User: The target is a WYL domain-containing protein from a Chloroflexota bacterium: MPTIRSKADYEYCLLEILRDARGRVSRVQVYRDFERRYYSSVGGEERTGSSHGGTGPPKWQRGLDDAARRLIINRKVYAPDEDSLEIV

The starting design is a 90-residue minibinder: SSEEILELLLKLIEIMREVFEKYLEEIKKAPKSEREAIENQLQKSVQKFTQKLEKIAEDDEDAEEEAEKRLVKLIFKMRKKIREIYKEDQ

Backbone model:
């Protein structure tokens, strides 16, 4: 598995999780699935570091949140509520 | 600075809101057969604004995150209004 580092890497991982789920997925479950599948492939500080100058969530969780927003903007992911995602 | 970057991003978001309102009016006025083309133009505009947002943010991840959160909320509101226009025309 190549290193997960770029915006495109996170988008790919998120889409794979949502496609496999075949329905609505909570954000908590997205984080759990990502950690199970991809955590060992997350590069460098993204894997262990904290966002927002050290006070925020892990950087890989921010990477997924950012990916979700971009995919919603581009009509590839649907957010029926603030806590759920679904493949379009 | 990060404060200056965020201020520019928020100005870009406001411009995008104005663009959305113009597209909503065009959709209302258009014959039903032309609405898909107008929505495609709107989506292309969204993509251009997202690209500009990314350029202004540079590597300031916090400012980019805040701007994208606001853009998603704006897009949600716009898409809801479009669906309401279609319901009123049924």
């Amino acid at each position: 598995m190549p290193t997960i580092r770029s915006k495109a890497d996170y988008e790919y991982c998120l889409l794979e999780i949502l496609r496999d789920a075949r329905g609505r997925v909570s954000r908590v479950q997205v984080y759990r699935d990502f950690e199970r599948r991809y955590y060992s492939s997350v590069g460098g500080e993204e894997r262990t570091g904290s966002s927002h100058g050290g006070t925020g969530p892990p950087k890989w969780q921010r990477g997924l949140d950012d990916a979700a927003r971009r995919l919603i903007i581009n009509r590839k992911v649907y957010a029926p509520d603030e806590d759920s995602l679904e493949i379009v | 600075s990060s404060e200056e970057i965020l201020e520019l991003l928020l100005k870009l978001i406001e411009i995008m809101r104005e663009v959305f309102e113009k597209y909503l009016e065009e959709i209302k006025k258009a014959p039903k057969s032309e609405r898909e083309a107008i929505e495609n133009q709107l989506q292309k505009s969204v993509q251009k604004f997202t690209q500009k947002l990314e350029k202004i943010a540079e590597d300031d991840e916090d400012a980019e995150e805040e701007a994208e959160k606001r853009l998603v909320k704006l897009i949600f509101k716009m898409r809801k209004k479009i669906r309401e226009i279609y319901k009123e025309d049924q």

What is the site like?

Reply: All structures and binding outcomes here are computed, and none comes from an assay. The target's helices present basic K7, R62, R69 and R70, acidic E46 and D66, hydrophobic I72 and I73, and polar N74, while its loops add H52 and R75. The binder meets this surface with its second and third helices.

User: Binder R79 hydrogen-bonds to the backbone of target I72 and I73 and lies against target R75. What does R79L do to predicted affinity?

Reply: Lowers it sharply. The variant has no reliable placement on the target. Leucine's side chain cannot donate hydrogen bonds, so the arginine probably anchors the binder, despite the positive charge beside it.

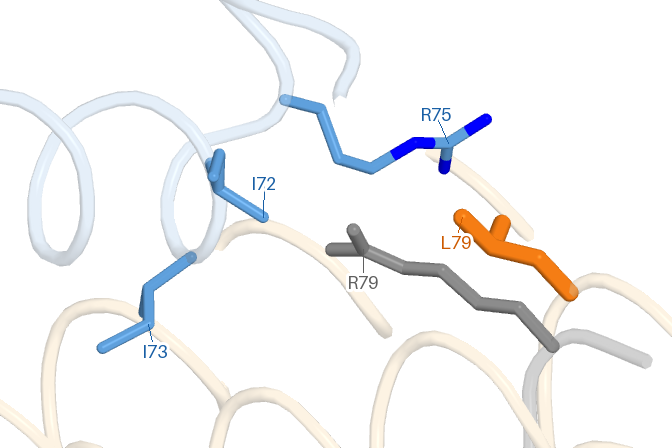
R79L near target I72, I73 and R75, with the old side chain gray, the new one orange and target residues blue. Here and below, any dashes link polar atoms that lie close in one sampled model; the text goes by what most predictions agree on, which may be fewer bonds.

User: Binder Q47 only grazes target N74. Give a predicted verdict on Q47E: tighter, looser or the same?

Reply: About the same. Glutamate grazes that residue too, apparently too lightly for its charge to matter. The starting sequence remains the working design.

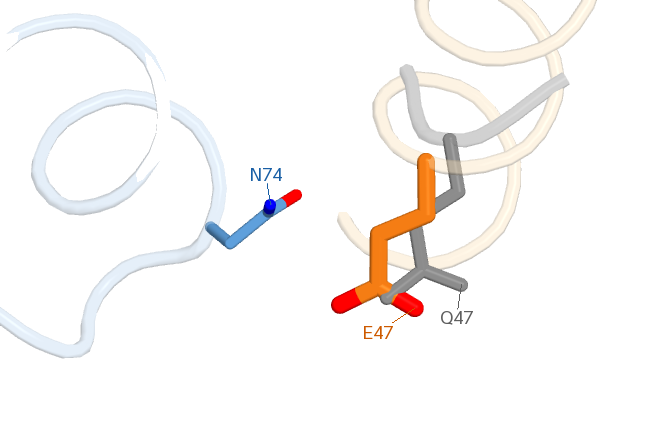
Q47E beside target N74.

User: Binder E61 and D62 form salt bridges with target R62, E61 also makes a backbone hydrogen bond there, and binder E64 pairs with target K7. Should I expect E61A+D62P+E64D to leave binding intact?

Reply: Expect it to become much worse, with no dependable binding arrangement. Removing acids, shortening another and putting proline in a helix could each contribute.

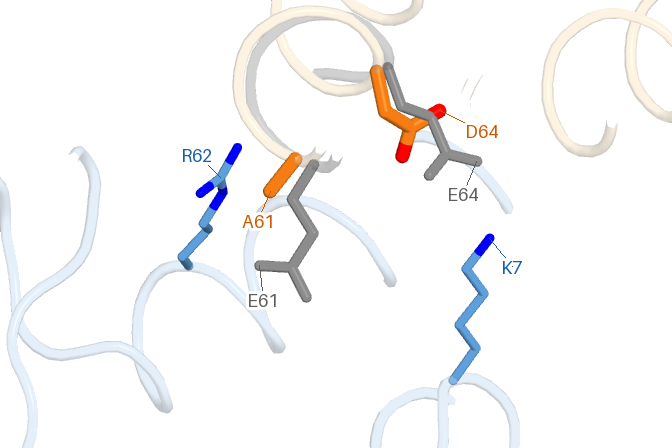
E64D and E61A with target K7 and R62, the variant overlaid on the earlier design's pose.

User: Binder L71 rests on target I73, E61 engages target R62, and R79 bonds to the target backbone. Would E61P+L71Y+R79N hurt binding?

Reply: Yes, it's predicted to hurt badly, and no convincing complex emerges. Losing R79 may suffice, as with R79L, though the proline and bulky tyrosine could add trouble.

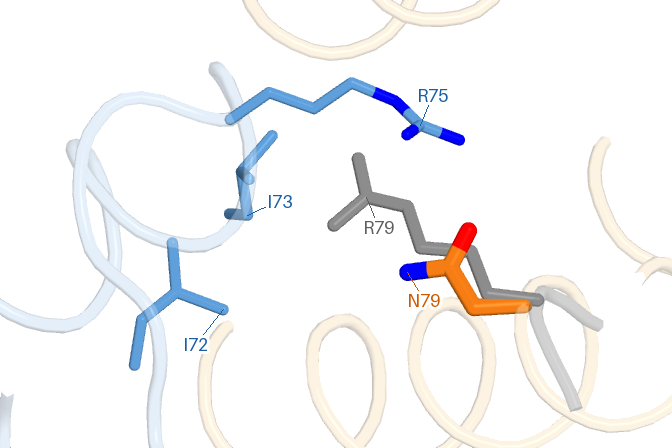
R79N near target I72, I73 and R75, the variant overlaid on the earlier design's pose.

User: Binder T50 brushes target I73, while R35 and D89 make no lasting contact. Would R35Q+T50L+D89S lose grip?

Reply: No, its modelled grip tightens, and it becomes the working design. L50 settles against target I73. Binder E39 and Q43 gain bonds to target R75, and binder E54 pairs with target R70. Better hydrophobic coverage from leucine is a plausible cause, but that change isn't tested alone.

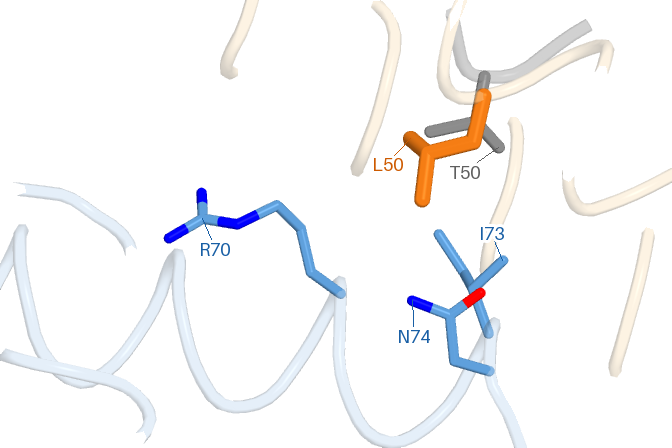
T50L among target R70, I73 and N74.

User: Binder E54 now has that salt bridge with target R70. What is the expected outcome of E54K?

Reply: Probably diminished binding. Lysine hardly reaches target R70, and binder E39 and Q43 lose their new bonds to target R75. A positive charge likely sits poorly near target K7 and R70.

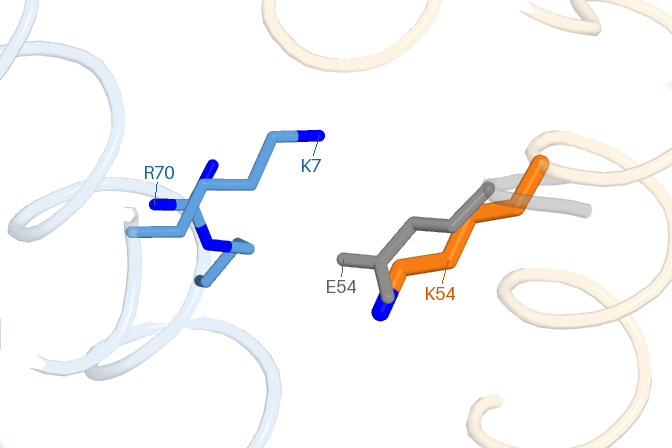
E54K with target K7 and R70.

User: Binder I75 leans on target I73, and binder F76 on target I72. What does I75V+F76I do to predicted affinity?

Reply: Raises it, so both changes join the working design. Binder V75 loses steady contact, I76 still meets target I72, and binder V72 now reaches it too. Smaller side chains may let the helix seat better, though that is uncertain: binder Q43 and E54 lose their bonds to target R75 and R70, respectively.

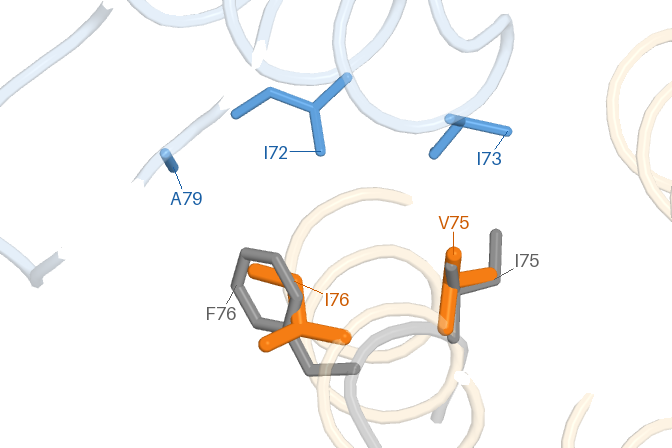
F76I and I75V near target I72, I73 and A79.

User: Binder E65 bridges target R62 and R69, close to target D66, and binder I76 touches target I72. Is E65F+I76L predicted tighter, looser or the same?

Reply: Much looser. Phenylalanine lies against both arginines but cannot offset their charge, while L76 keeps the contact with target I72. That points toward the lost acid, without clearing the leucine.

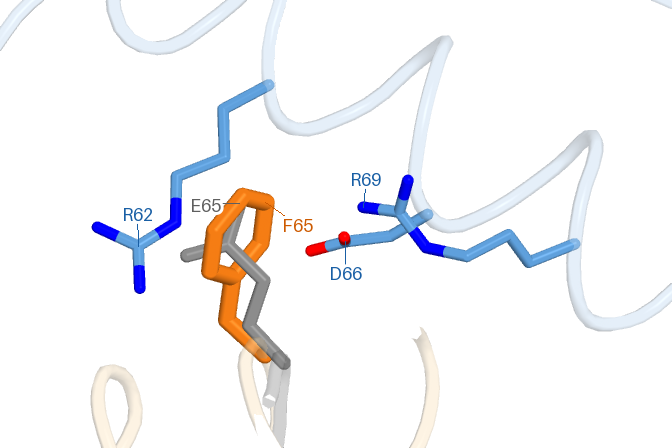
E65F among target R62, D66 and R69.

User: With binder E65 between those arginines and R79 bonded to the target backbone, should I expect E65R+R79K to alter binding?

Reply: Yes, expect it to worsen. Binder R65 pairs with target D66 but brings positive charge up to target R62 and R69. K79 touches target R75 without the backbone hydrogen bonds, suggesting that charge alone cannot replace arginine's forked tip. Either change could be responsible.

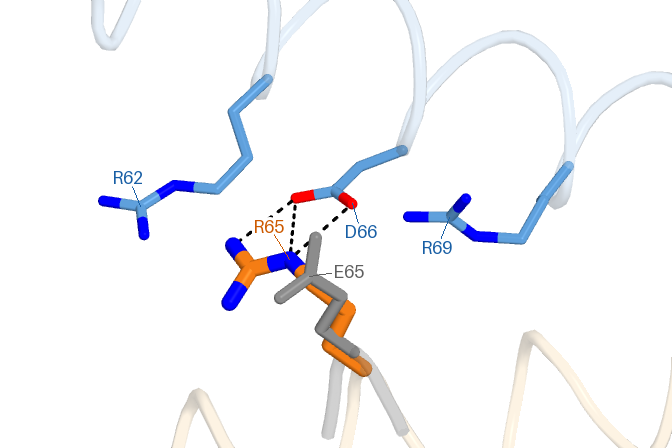
E65R with target R62, D66 and R69.

User: Binder E54 now only skims target K7 and R70, and L71 rests on target I73. Would E54Q+L71S hurt?

Reply: Yes, it's predicted to hurt greatly. Q54 skims target R70, S71 scarcely meets target I73, and binder E65 loses its bridge to target R69. Serine probably leaves the hydrophobic patch poorly covered, and neutralizing E54 may add to the cost.

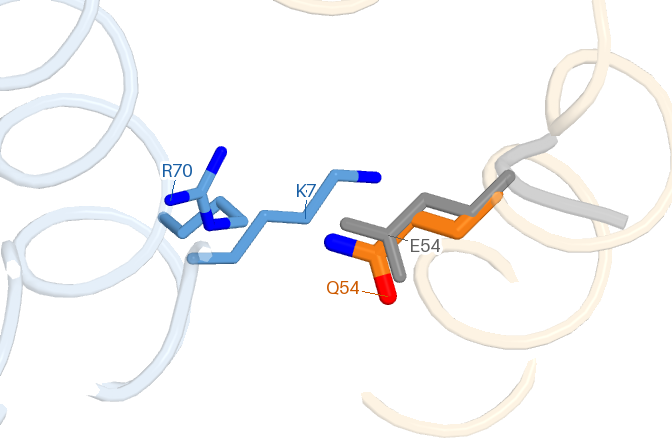
E54Q near target K7 and R70.

User: Binder E65 pairs with target R62 and R69, E68 with target R70, and R79 holds the backbone of target I72 and I73. Would E65K+E68F+R79D lose grip?

Reply: Yes, its modelled grip loosens greatly. D79 pairs with target R75 and touches target Y78, and F68 meets target I73. However, K65 faces the positive target R62, which binder E61 and D62 release. The new contacts apparently cannot make up for the lost ones.

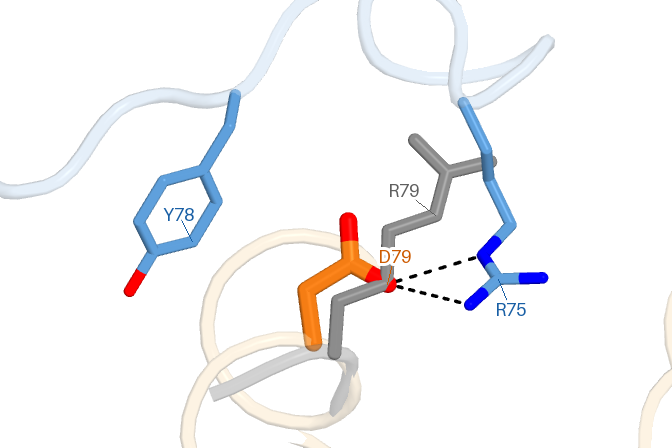
R79D with target R75 and Y78, the old binder overlaid on the new pose.

User: Binder L9, in the first helix, has no sustained contact with the target. What is the expected outcome of L9A?

Reply: Probably unchanged binding. Alanine is likewise away from the interface, and the working design keeps L9.

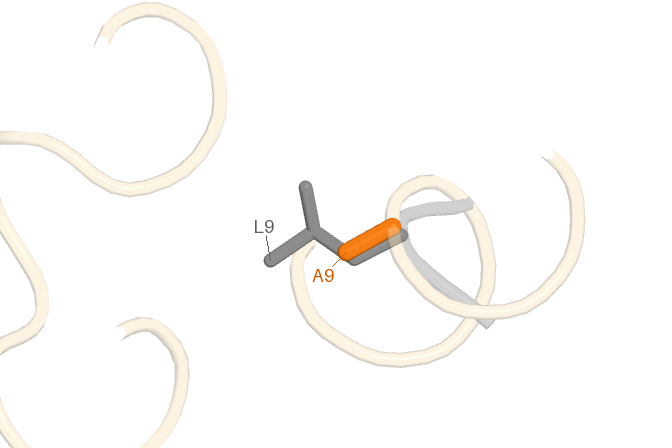
L9A, with no target residue near enough to draw.

User: Binder E54 skims target K7 and R70, E61 has its backbone bond to target R62, and binder K69 lies along target R69. What does E54Q+E61D+K69W do to predicted affinity?

Reply: Lowers it sharply. Q54 still skims target R70, D61 keeps the backbone bond, and W69 touches target R27 and R69. Binder E39 and E64 lose their bridges to target R75 and K7, while other bonds form. The bulky tryptophan may shift the interface, but the blame can't be divided.

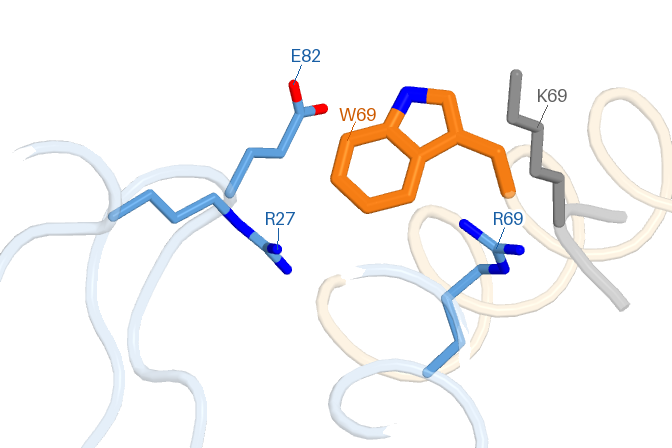
K69W near target R27, R69 and E82.

User: Binder E68 forms a salt bridge with target R70. Is E68L predicted tighter, looser or the same?

Reply: Tighter, and it enters the working design. Leucine nestles against target D66, R69 and R70. Binder Q43 regains its bond to target R75 and E54 pairs with target K7, although binder E65 lets go of target R69. Charged side chains have hydrocarbon stems, which leucine probably covers without putting an acid near target D66.

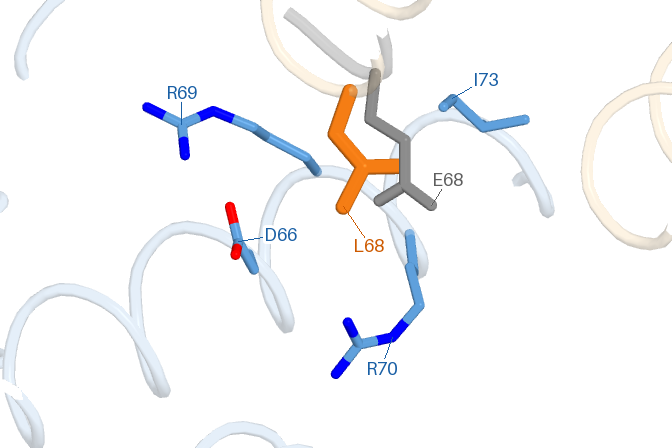
E68L among target D66, R69, R70 and I73.

User: Binder K69 lies against the similarly charged target R69. Should I expect K69Q to leave binding intact?

Reply: Expect it to stay about intact. Glutamine keeps the contact, and removing the charge brings no clear benefit, so any repulsion seems minor. K69 stays.

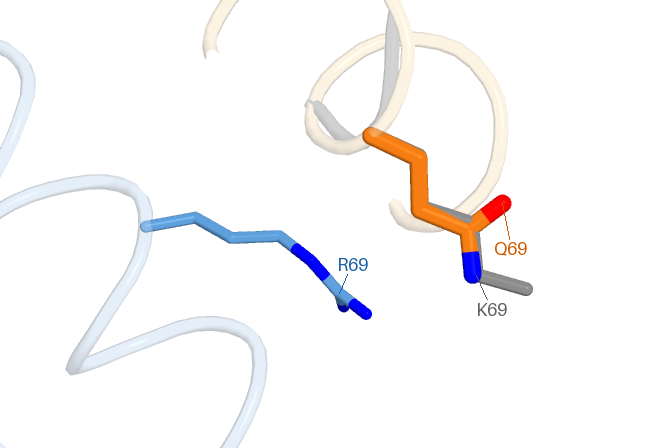
K69Q beside target R69.

User: Binder K32 has no regular target contact, E61 bonds to target R62 near target E46, and L71 touches target I73. Would K32A+E61D+L71F hurt?

Reply: Yes, it's predicted to hurt badly. The binder adopts another pose, with none of the new residues in lasting contact. Phenylalanine may not fit where leucine does, though the other changes cloud that reading.

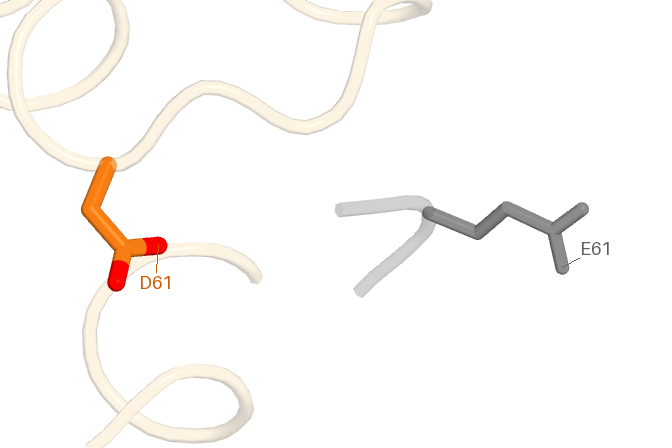
E61D, the old binder overlaid on the new pose, with no target residue near enough to draw.

User: Binder E61 has a salt bridge and a backbone hydrogen bond to target R62. Would E61R alone lose grip?

Reply: No, its modelled grip stays about the same, and the working design keeps E61. Arginine lies against target R62, while binder E65 loses its bridge there. This tolerance suggests that earlier losses involving position 61 owe more to the accompanying changes, or to the particular replacement.

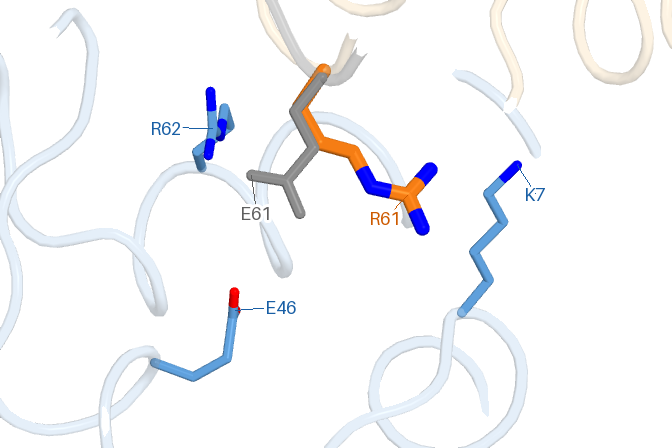
E61R with target K7, E46 and R62.

User: Binder E61 and E65 both pair with target R62, E65 also hydrogen-bonds to target H52, and L71 covers target I73. What is the expected outcome of E61F+E65R+L71G?

Reply: Probably greatly diminished binding, with no trustworthy pose. Glycine removes the hydrophobic side chain and tends to destabilize helices, while R65 would face a target arginine. Their separate effects, and that of F61, are unknown.

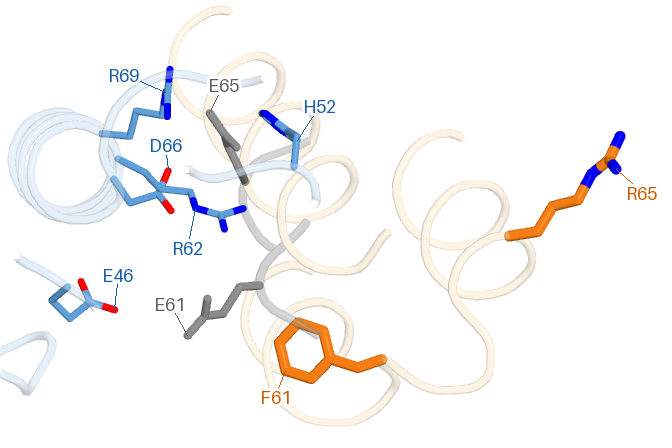
E65R and E61F near target E46, H52, R62, D66 and R69, the variant overlaid on the earlier design's pose.

User: Binder Q43 hydrogen-bonds to target R75 and the backbone of target I73, E54 pairs with target K7, and E65 engages target H52 and R62. What does Q43L+E54D+E65K do to predicted affinity?

Reply: Lowers it sharply. L43 touches target R75 but makes no hydrogen bonds, and K65 puts positive charge against target R62. D54 pairs with target K7 and R70, so the other changes seem likelier causes.

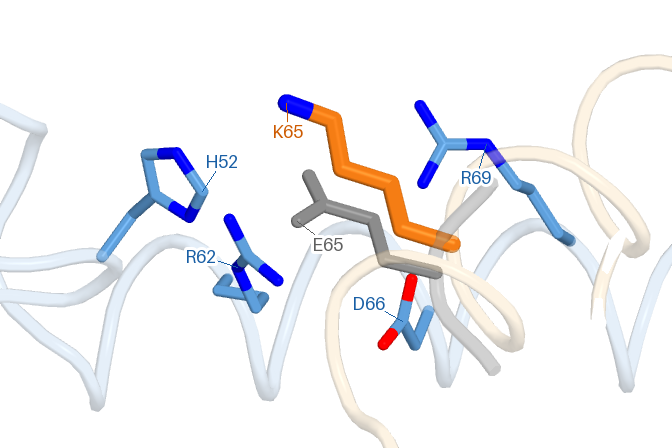
E65K among target H52, R62, D66 and R69.

User: Which design comes out best overall?

Reply: The working design, carrying R35Q+T50L+E68L+I75V+F76I+D89S, is predicted to bind far better than the start, with a confidently modelled interface: SSEEILELLLKLIEIMREVFEKYLEEIKKAPKSEQEAIENQLQKSVQKFLQKLEKIAEDDEDAEEEALKRLVKLVIKMRKKIREIYKESQ

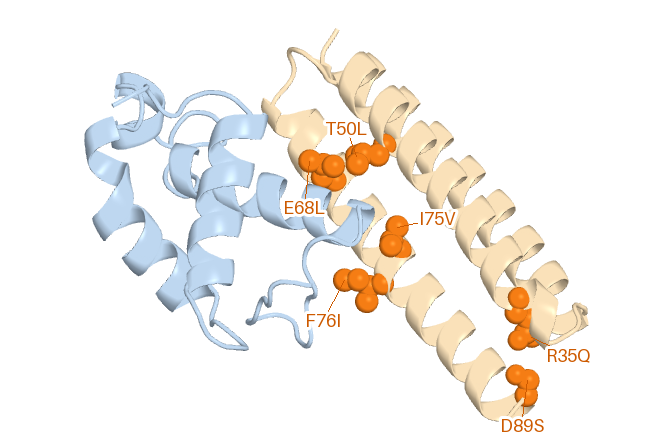
The final complex, with the target pale blue, the binder pale orange and side chains differing from the start as orange spheres.

User: What does this target want from a binder?

Reply: The predictions favor hydrophobic coverage of target I72 and I73, here from binder L50, L71, V72 and I76, with L68 against the stems of target D66, R69 and R70. Beside that patch, they favor binder R79 and Q43 hydrogen-bonding to the target backbone. Acids complete the interface: binder E39 faces target R75, E54 and E64 face target K7, and D62 and E65 face target R62.

Single changes most clearly support arginine at binder position 79, leucine at 68 and avoiding lysine at 54. Every variant replacing binder E65 or L71 is also predicted to bind worse, though always with other changes present, so the predictions tentatively favor keeping both and avoiding a positive charge at 65 or a tiny or aromatic residue at 71. Prolines at binder positions 61 and 62 appear only in poorly performing combinations. Binder positions 9, 47, 61 and 69 each tolerate the one substitution tried alone.